Side-chain swaps in a minibinder against a bacterial DUF3037 domain-containing protein

A tryptophan on a short helix marks the binding site on the target, a bacterial DUF3037 domain-containing protein. The binder is a 65-residue minibinder that faces it with two helices. All structures and changes in binding described here are computed, not measured.

Target sequence: MPMPDSADQPRPQSHPYEYALIRVVPRVDREEFVNVGVILLCRTLHFLDLRLRVDEARLLALHPGVDLDQVRAHLALIPQVMAGAGPFAGLDRAERFRWVAAPHSTTVQASPIHSGLCQDPVTALEQIFNKMVG

Starting binder: QSLRSIEEVIERYFKKAEYYLEKRKEFRRLIKKLPGFSDEEKKRLFDKFLELLQVAFWNSFAEEQ

Below, residues numbered up to 65 are the binder's, and higher numbers are the target's. Each mutant is made from, and compared with, the best design so far.

The first mutant, Y13W, replaces a helix 1 tyrosine that lies against target Leu77, Val81 and Phe88 and hydrogen-bonds to Trp99. This sequence is predicted to bind about as tightly as the start, which is retained. Trp13 keeps only Leu77, but new contacts elsewhere, including Leu50 with Trp99, may compensate.

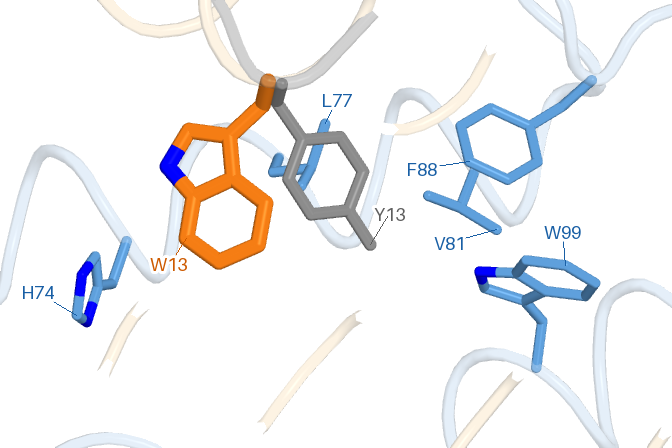
Y13W beside target His74, Leu77, Val81, Phe88 and Trp99, with the old side chain gray, the new one orange and target residues blue. Here and below, any dashes link polar atoms that lie close in one sampled model; the text goes by what most predictions agree on, which may be fewer bonds.

A17E, R24L and Q54I alter Ala17, which touches target Phe88, Arg24, which pairs with Glu95, and Gln54, which contacts Trp99 and Ala102 and hydrogen-bonds to the Trp99 backbone. Together they severely hurt predicted binding. No reliable bound arrangement emerges. A charge beside Phe88 and the removal of a salt bridge are both plausible causes.

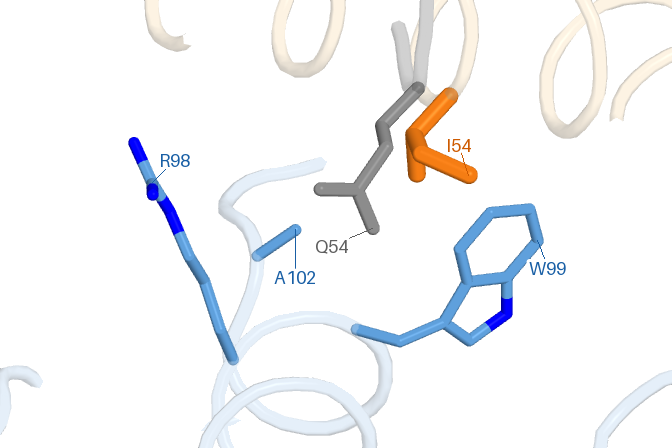
Q54I, overlaid on the earlier design's pose, with target Arg98, Trp99 and Ala102.

I6Y, V9L and A17V run along helix 1, where Ile6 meets target Ala73, Val9 meets Ala73 and Leu77, and Ala17 meets Phe88. Carrying them, the binder is predicted to be weaker. Tyr6 adds Ala76, Leu9 loses Leu77, and Val17 adds Pro87 and Trp99, while Leu21 loses Phe88 and Trp99. The larger side chains may crowd their neighbors off the target.

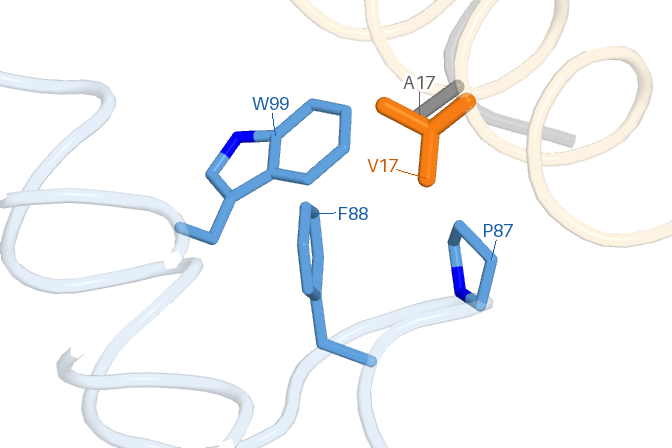
A17V with target Pro87, Phe88 and Trp99.

Y13Q, A17D and F61L change two residues facing target Phe88, along with Phe61, which rests on His74 and Leu77. The swaps are estimated to diminish binding greatly. The binder cannot be placed with confidence, perhaps because glutamine and aspartate must shed water to enter a hydrophobic patch.

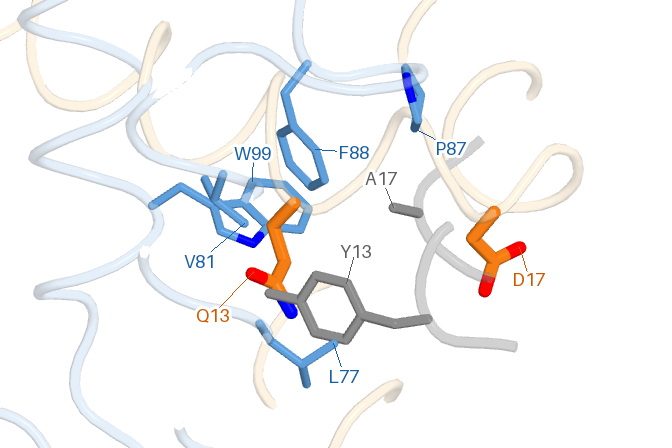
Y13Q and A17D, overlaid on the earlier design's pose, with target Leu77, Val81, Pro87, Phe88 and Trp99.

Y13S, L21F and F57V replace Tyr13, the leucine that touches target Pro87, Phe88, Leu91 and Trp99, and a helix 2 phenylalanine lying on Trp99. This mutant's computed affinity is lower. Phe21 and Val57 keep their predecessors' partners, whereas Ser13 retains only Leu77. The missing tyrosine ring is a likely cause, though it is not isolated.

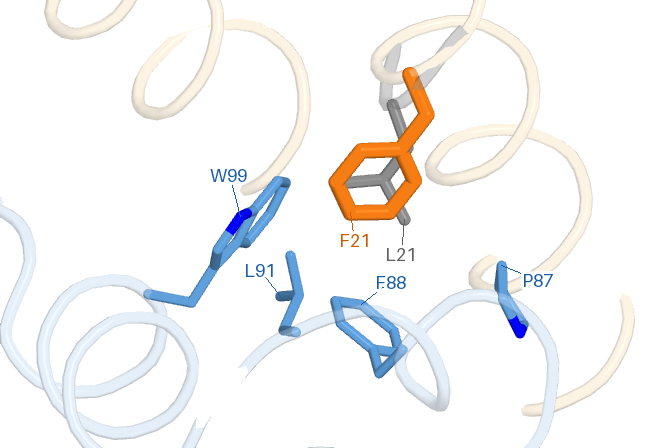
L21F with target Pro87, Phe88, Leu91 and Trp99.

A62H swaps an alanine that only grazes target Thr106. The sequence is predicted to bind with roughly unchanged tightness. His62 finds no lasting partner, suggesting that this edge of the site has little to offer it.

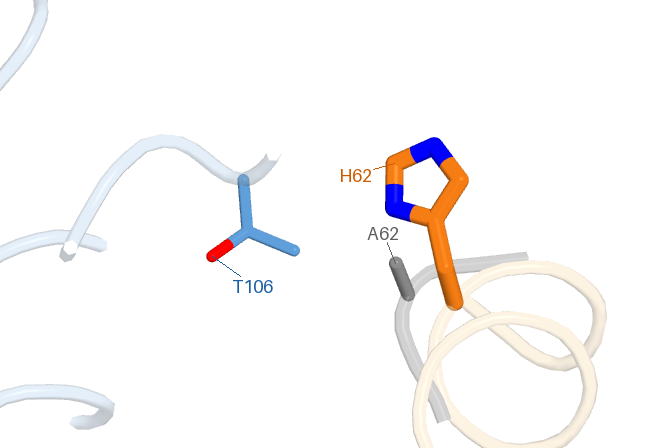
A62H with target Thr106.

Q1Y, R28H and W58N affect Gln1, which brushes target Arg72, Arg28, which forms a salt bridge with Glu95, and Trp58, which leans on His104. They neither help nor hurt predicted binding appreciably. His28 loses the salt bridge, but Tyr1 settles against Arg72, and Asn58 hydrogen-bonds to His104 and the Pro103 backbone. Gains and losses may cancel.

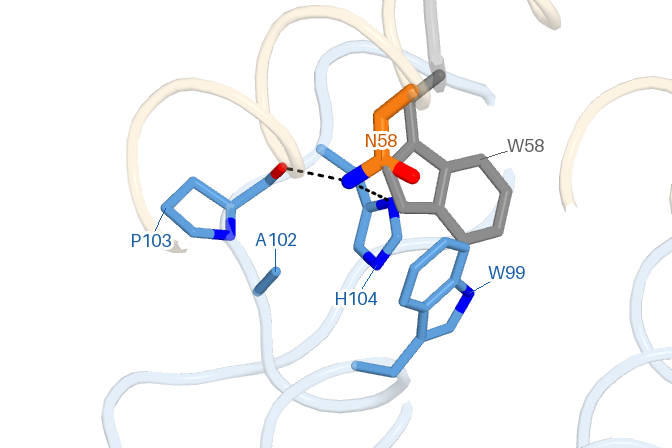
W58N with target Trp99, Ala102, Pro103 and His104.

I10Q, Y13T and A17V change Ile10, which contacts target Leu77 and Gln80, and again the pair facing Phe88. With these, the binder is expected to be far weaker. Gln10 hydrogen-bonds to Gln80, and Thr13 and Val17 still reach Phe88, but the binder shifts and Leu21 loses Phe88 and Leu91. The beta-branched threonine and valine may fit this helical face poorly.

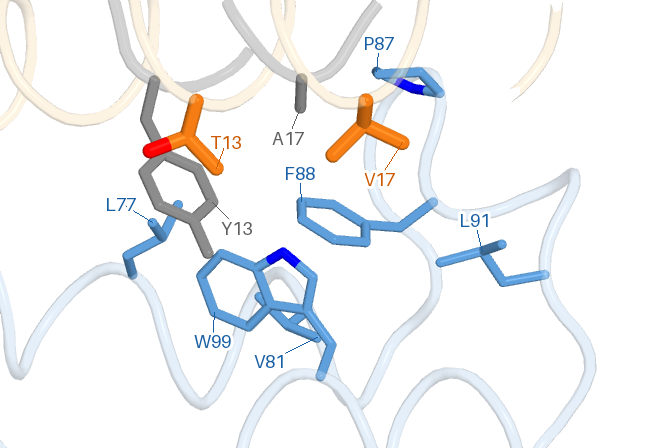
Y13T and A17V with target Leu77, Val81, Pro87, Phe88, Leu91 and Trp99.

F57H, still made from the starting design, replaces the phenylalanine lying on target Trp99. The swap is estimated to boost binding, and this mutant becomes the best design so far. His57 stays against Trp99 and hydrogen-bonds to it, while Tyr13 and Gln54 give up their hydrogen bonds to that residue. Histidine probably suits the spot because it combines a flat ring with a nitrogen able to accept a bond from an indole NH.

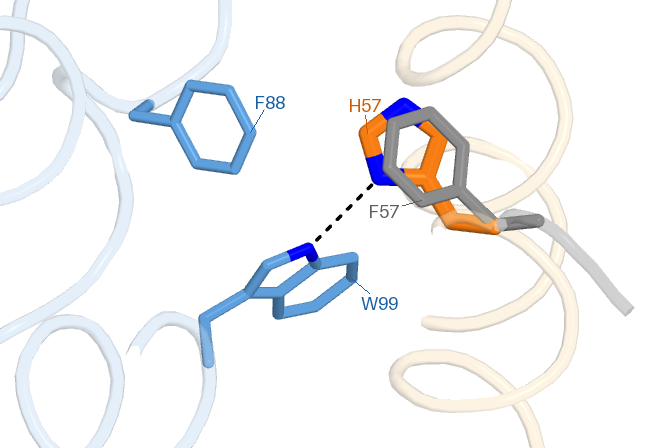
F57H with target Phe88 and Trp99.

W58N now returns as a single swap. With His57 present, Trp58 touches target Leu77 and His104 and hydrogen-bonds to the Trp99 backbone. The mutant's modelled affinity is much lower. Asn58 meets Ala102 and Pro103, and the binder moves, taking Tyr13 from Val81 and Phe88 to His104. The earlier tolerance of this swap may reflect the smaller role Trp58 had then, or the accompanying swaps.

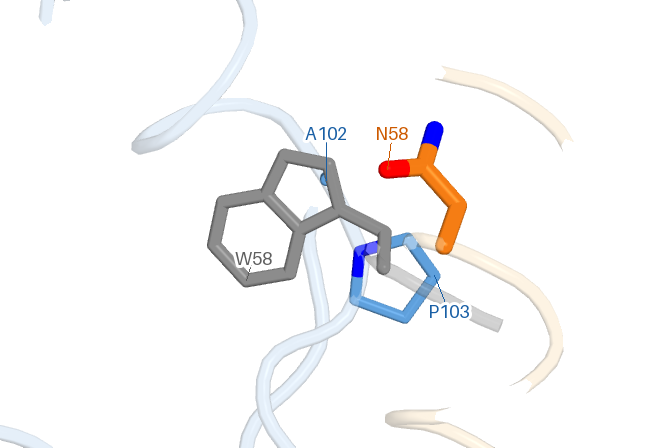
W58N, with the old binder overlaid on the new pose, beside target Ala102 and Pro103.

E51M changes a helix 2 glutamate with no consistent target partner. The resulting sequence is predicted to bind about as tightly, and is not kept. Met51 also stays clear of the target, which probably explains why its hydrophobic side chain adds nothing.

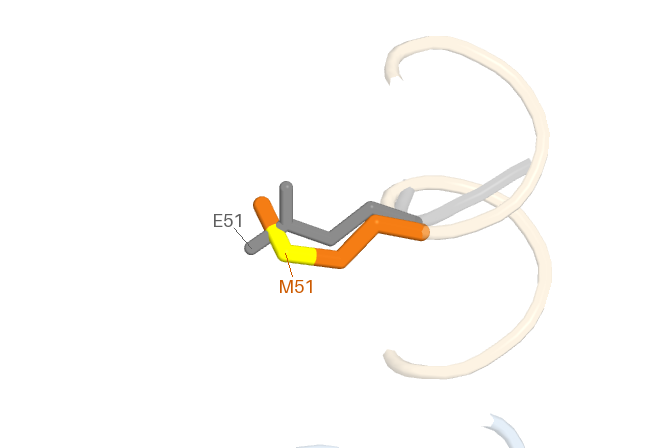
E51M, with no target residue near enough to draw.

V9Q, L50T and Q54A replace Val9, on target Ala73 and Leu77, Leu50, now on Glu95 and Trp99, and Gln54, now on Arg98 and Trp99. The combination helps predicted binding and joins His57 in the best design so far. Gln9 keeps Ala73, and Thr50 and Ala54 keep Trp99. Nearby, Glu51 gains Pro103, and Val55 gains Ala102 and His104. Smaller side chains may let helix 2 settle closer to this target loop, although no single swap can be credited.

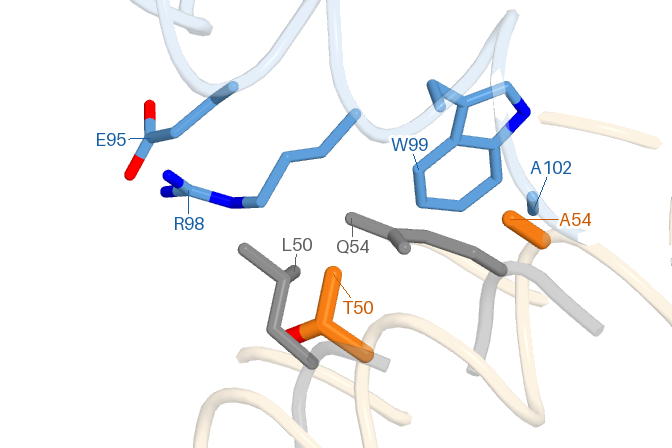
Q54A and L50T with target Glu95, Arg98, Trp99 and Ala102.

F49A removes a helix 2 ring that has no regular contact with the target. Carrying it, the binder is expected to be about as strong, and Phe49 is retained. Ala49 makes no such contact either, consistent with a position outside the interface.

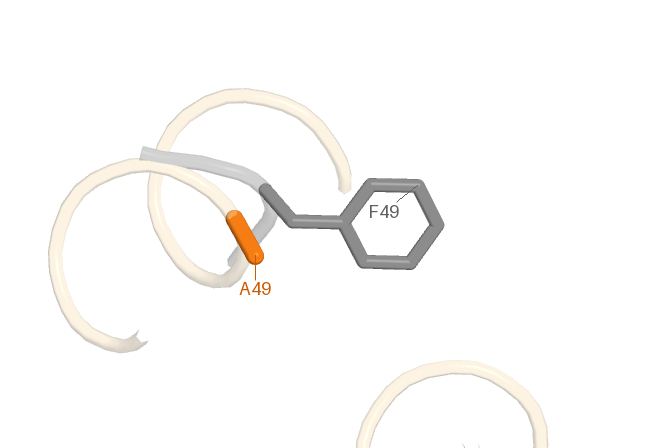
F49A, with no target residue near enough to draw.

Q1N, Y20L and A54Y alter Gln1, which now skims target Asp69, and Tyr20 and Ala54, which both touch Trp99. They are estimated to diminish binding sharply. Asn1 and Leu20 hold no stable contact, while Tyr54 meets Arg98 and Trp99, and Thr50 loses Trp99. Bulk at 54, loss of the ring at 20, or both may disturb the fit around the tryptophan.

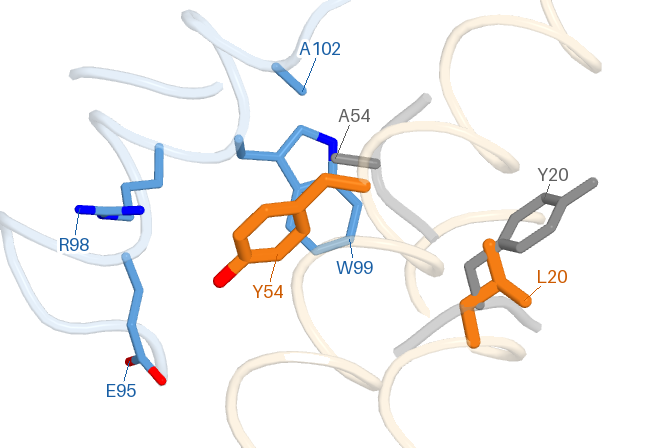
A54Y and Y20L with target Glu95, Arg98, Trp99 and Ala102.

F14V replaces a ring spread over target Gln80, Ala85, Gly86, Pro87 and Phe88. The mutant's predicted affinity is lower. Val14 reaches only Gln80 and Ala85, and Tyr13 loses Phe88. Valine appears too short to cover this stretch.

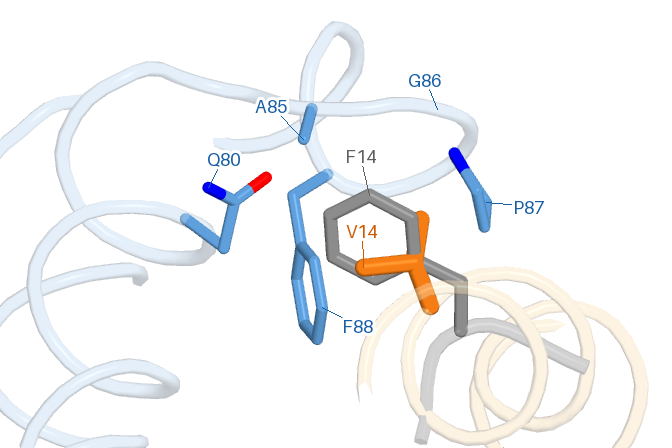
F14V with target Gln80, Ala85, Gly86, Pro87 and Phe88.

I6T swaps the isoleucine resting on target Ala73. The sequence is predicted to bind with much the same tightness, so Ile6 stays. Thr6 only brushes Ala76, suggesting that the isoleucine's contact contributes little.

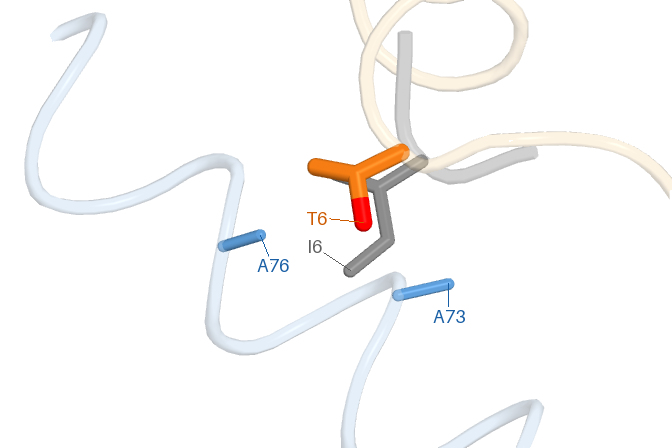
I6T with target Ala73 and Ala76.

The best design overall carries V9Q, L50T, Q54A and F57H. It is predicted to bind far better than the start, through a confidently modelled interface.

Final binder: QSLRSIEEQIERYFKKAEYYLEKRKEFRRLIKKLPGFSDEEKKRLFDKFTELLAVAHWNSFAEEQ

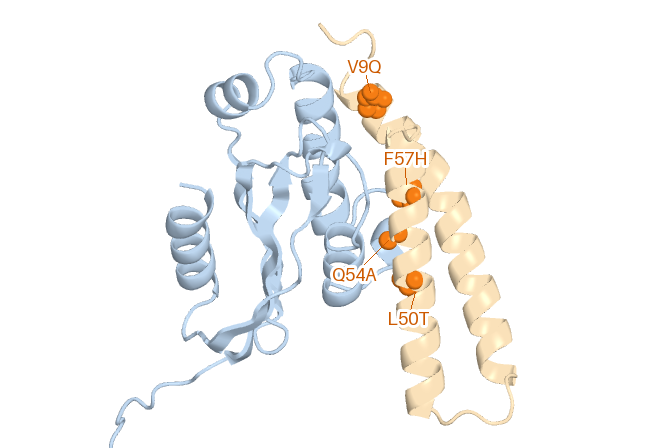
The final complex, with the target pale blue, the binder pale orange and side chains that differ from the start as orange spheres.

The predictions favor a binder that surrounds target Trp99 and covers the hydrophobic surface of Leu77, Val81, Pro87 and Phe88. On helix 1, that means aromatic rings at 13 and 14, with alanine at 17 and Ile10, Tyr20, Leu21 and the Arg24 salt bridge retained. On helix 2, it means histidine at 57, tryptophan beside it at 58, and probably small residues at 50 and 54. Single swaps support the choices at 14, 57 and 58, while the others rest mainly on combined swaps. Positions 6, 49, 51 and 62 tolerate the single swaps tried there. The predictions disfavor shrinking the rings at 14 or, alongside His57, at 58. Less certainly, they also disfavor non-aromatic polar residues at 13, acidic or branched residues at 17, and bulk at 54.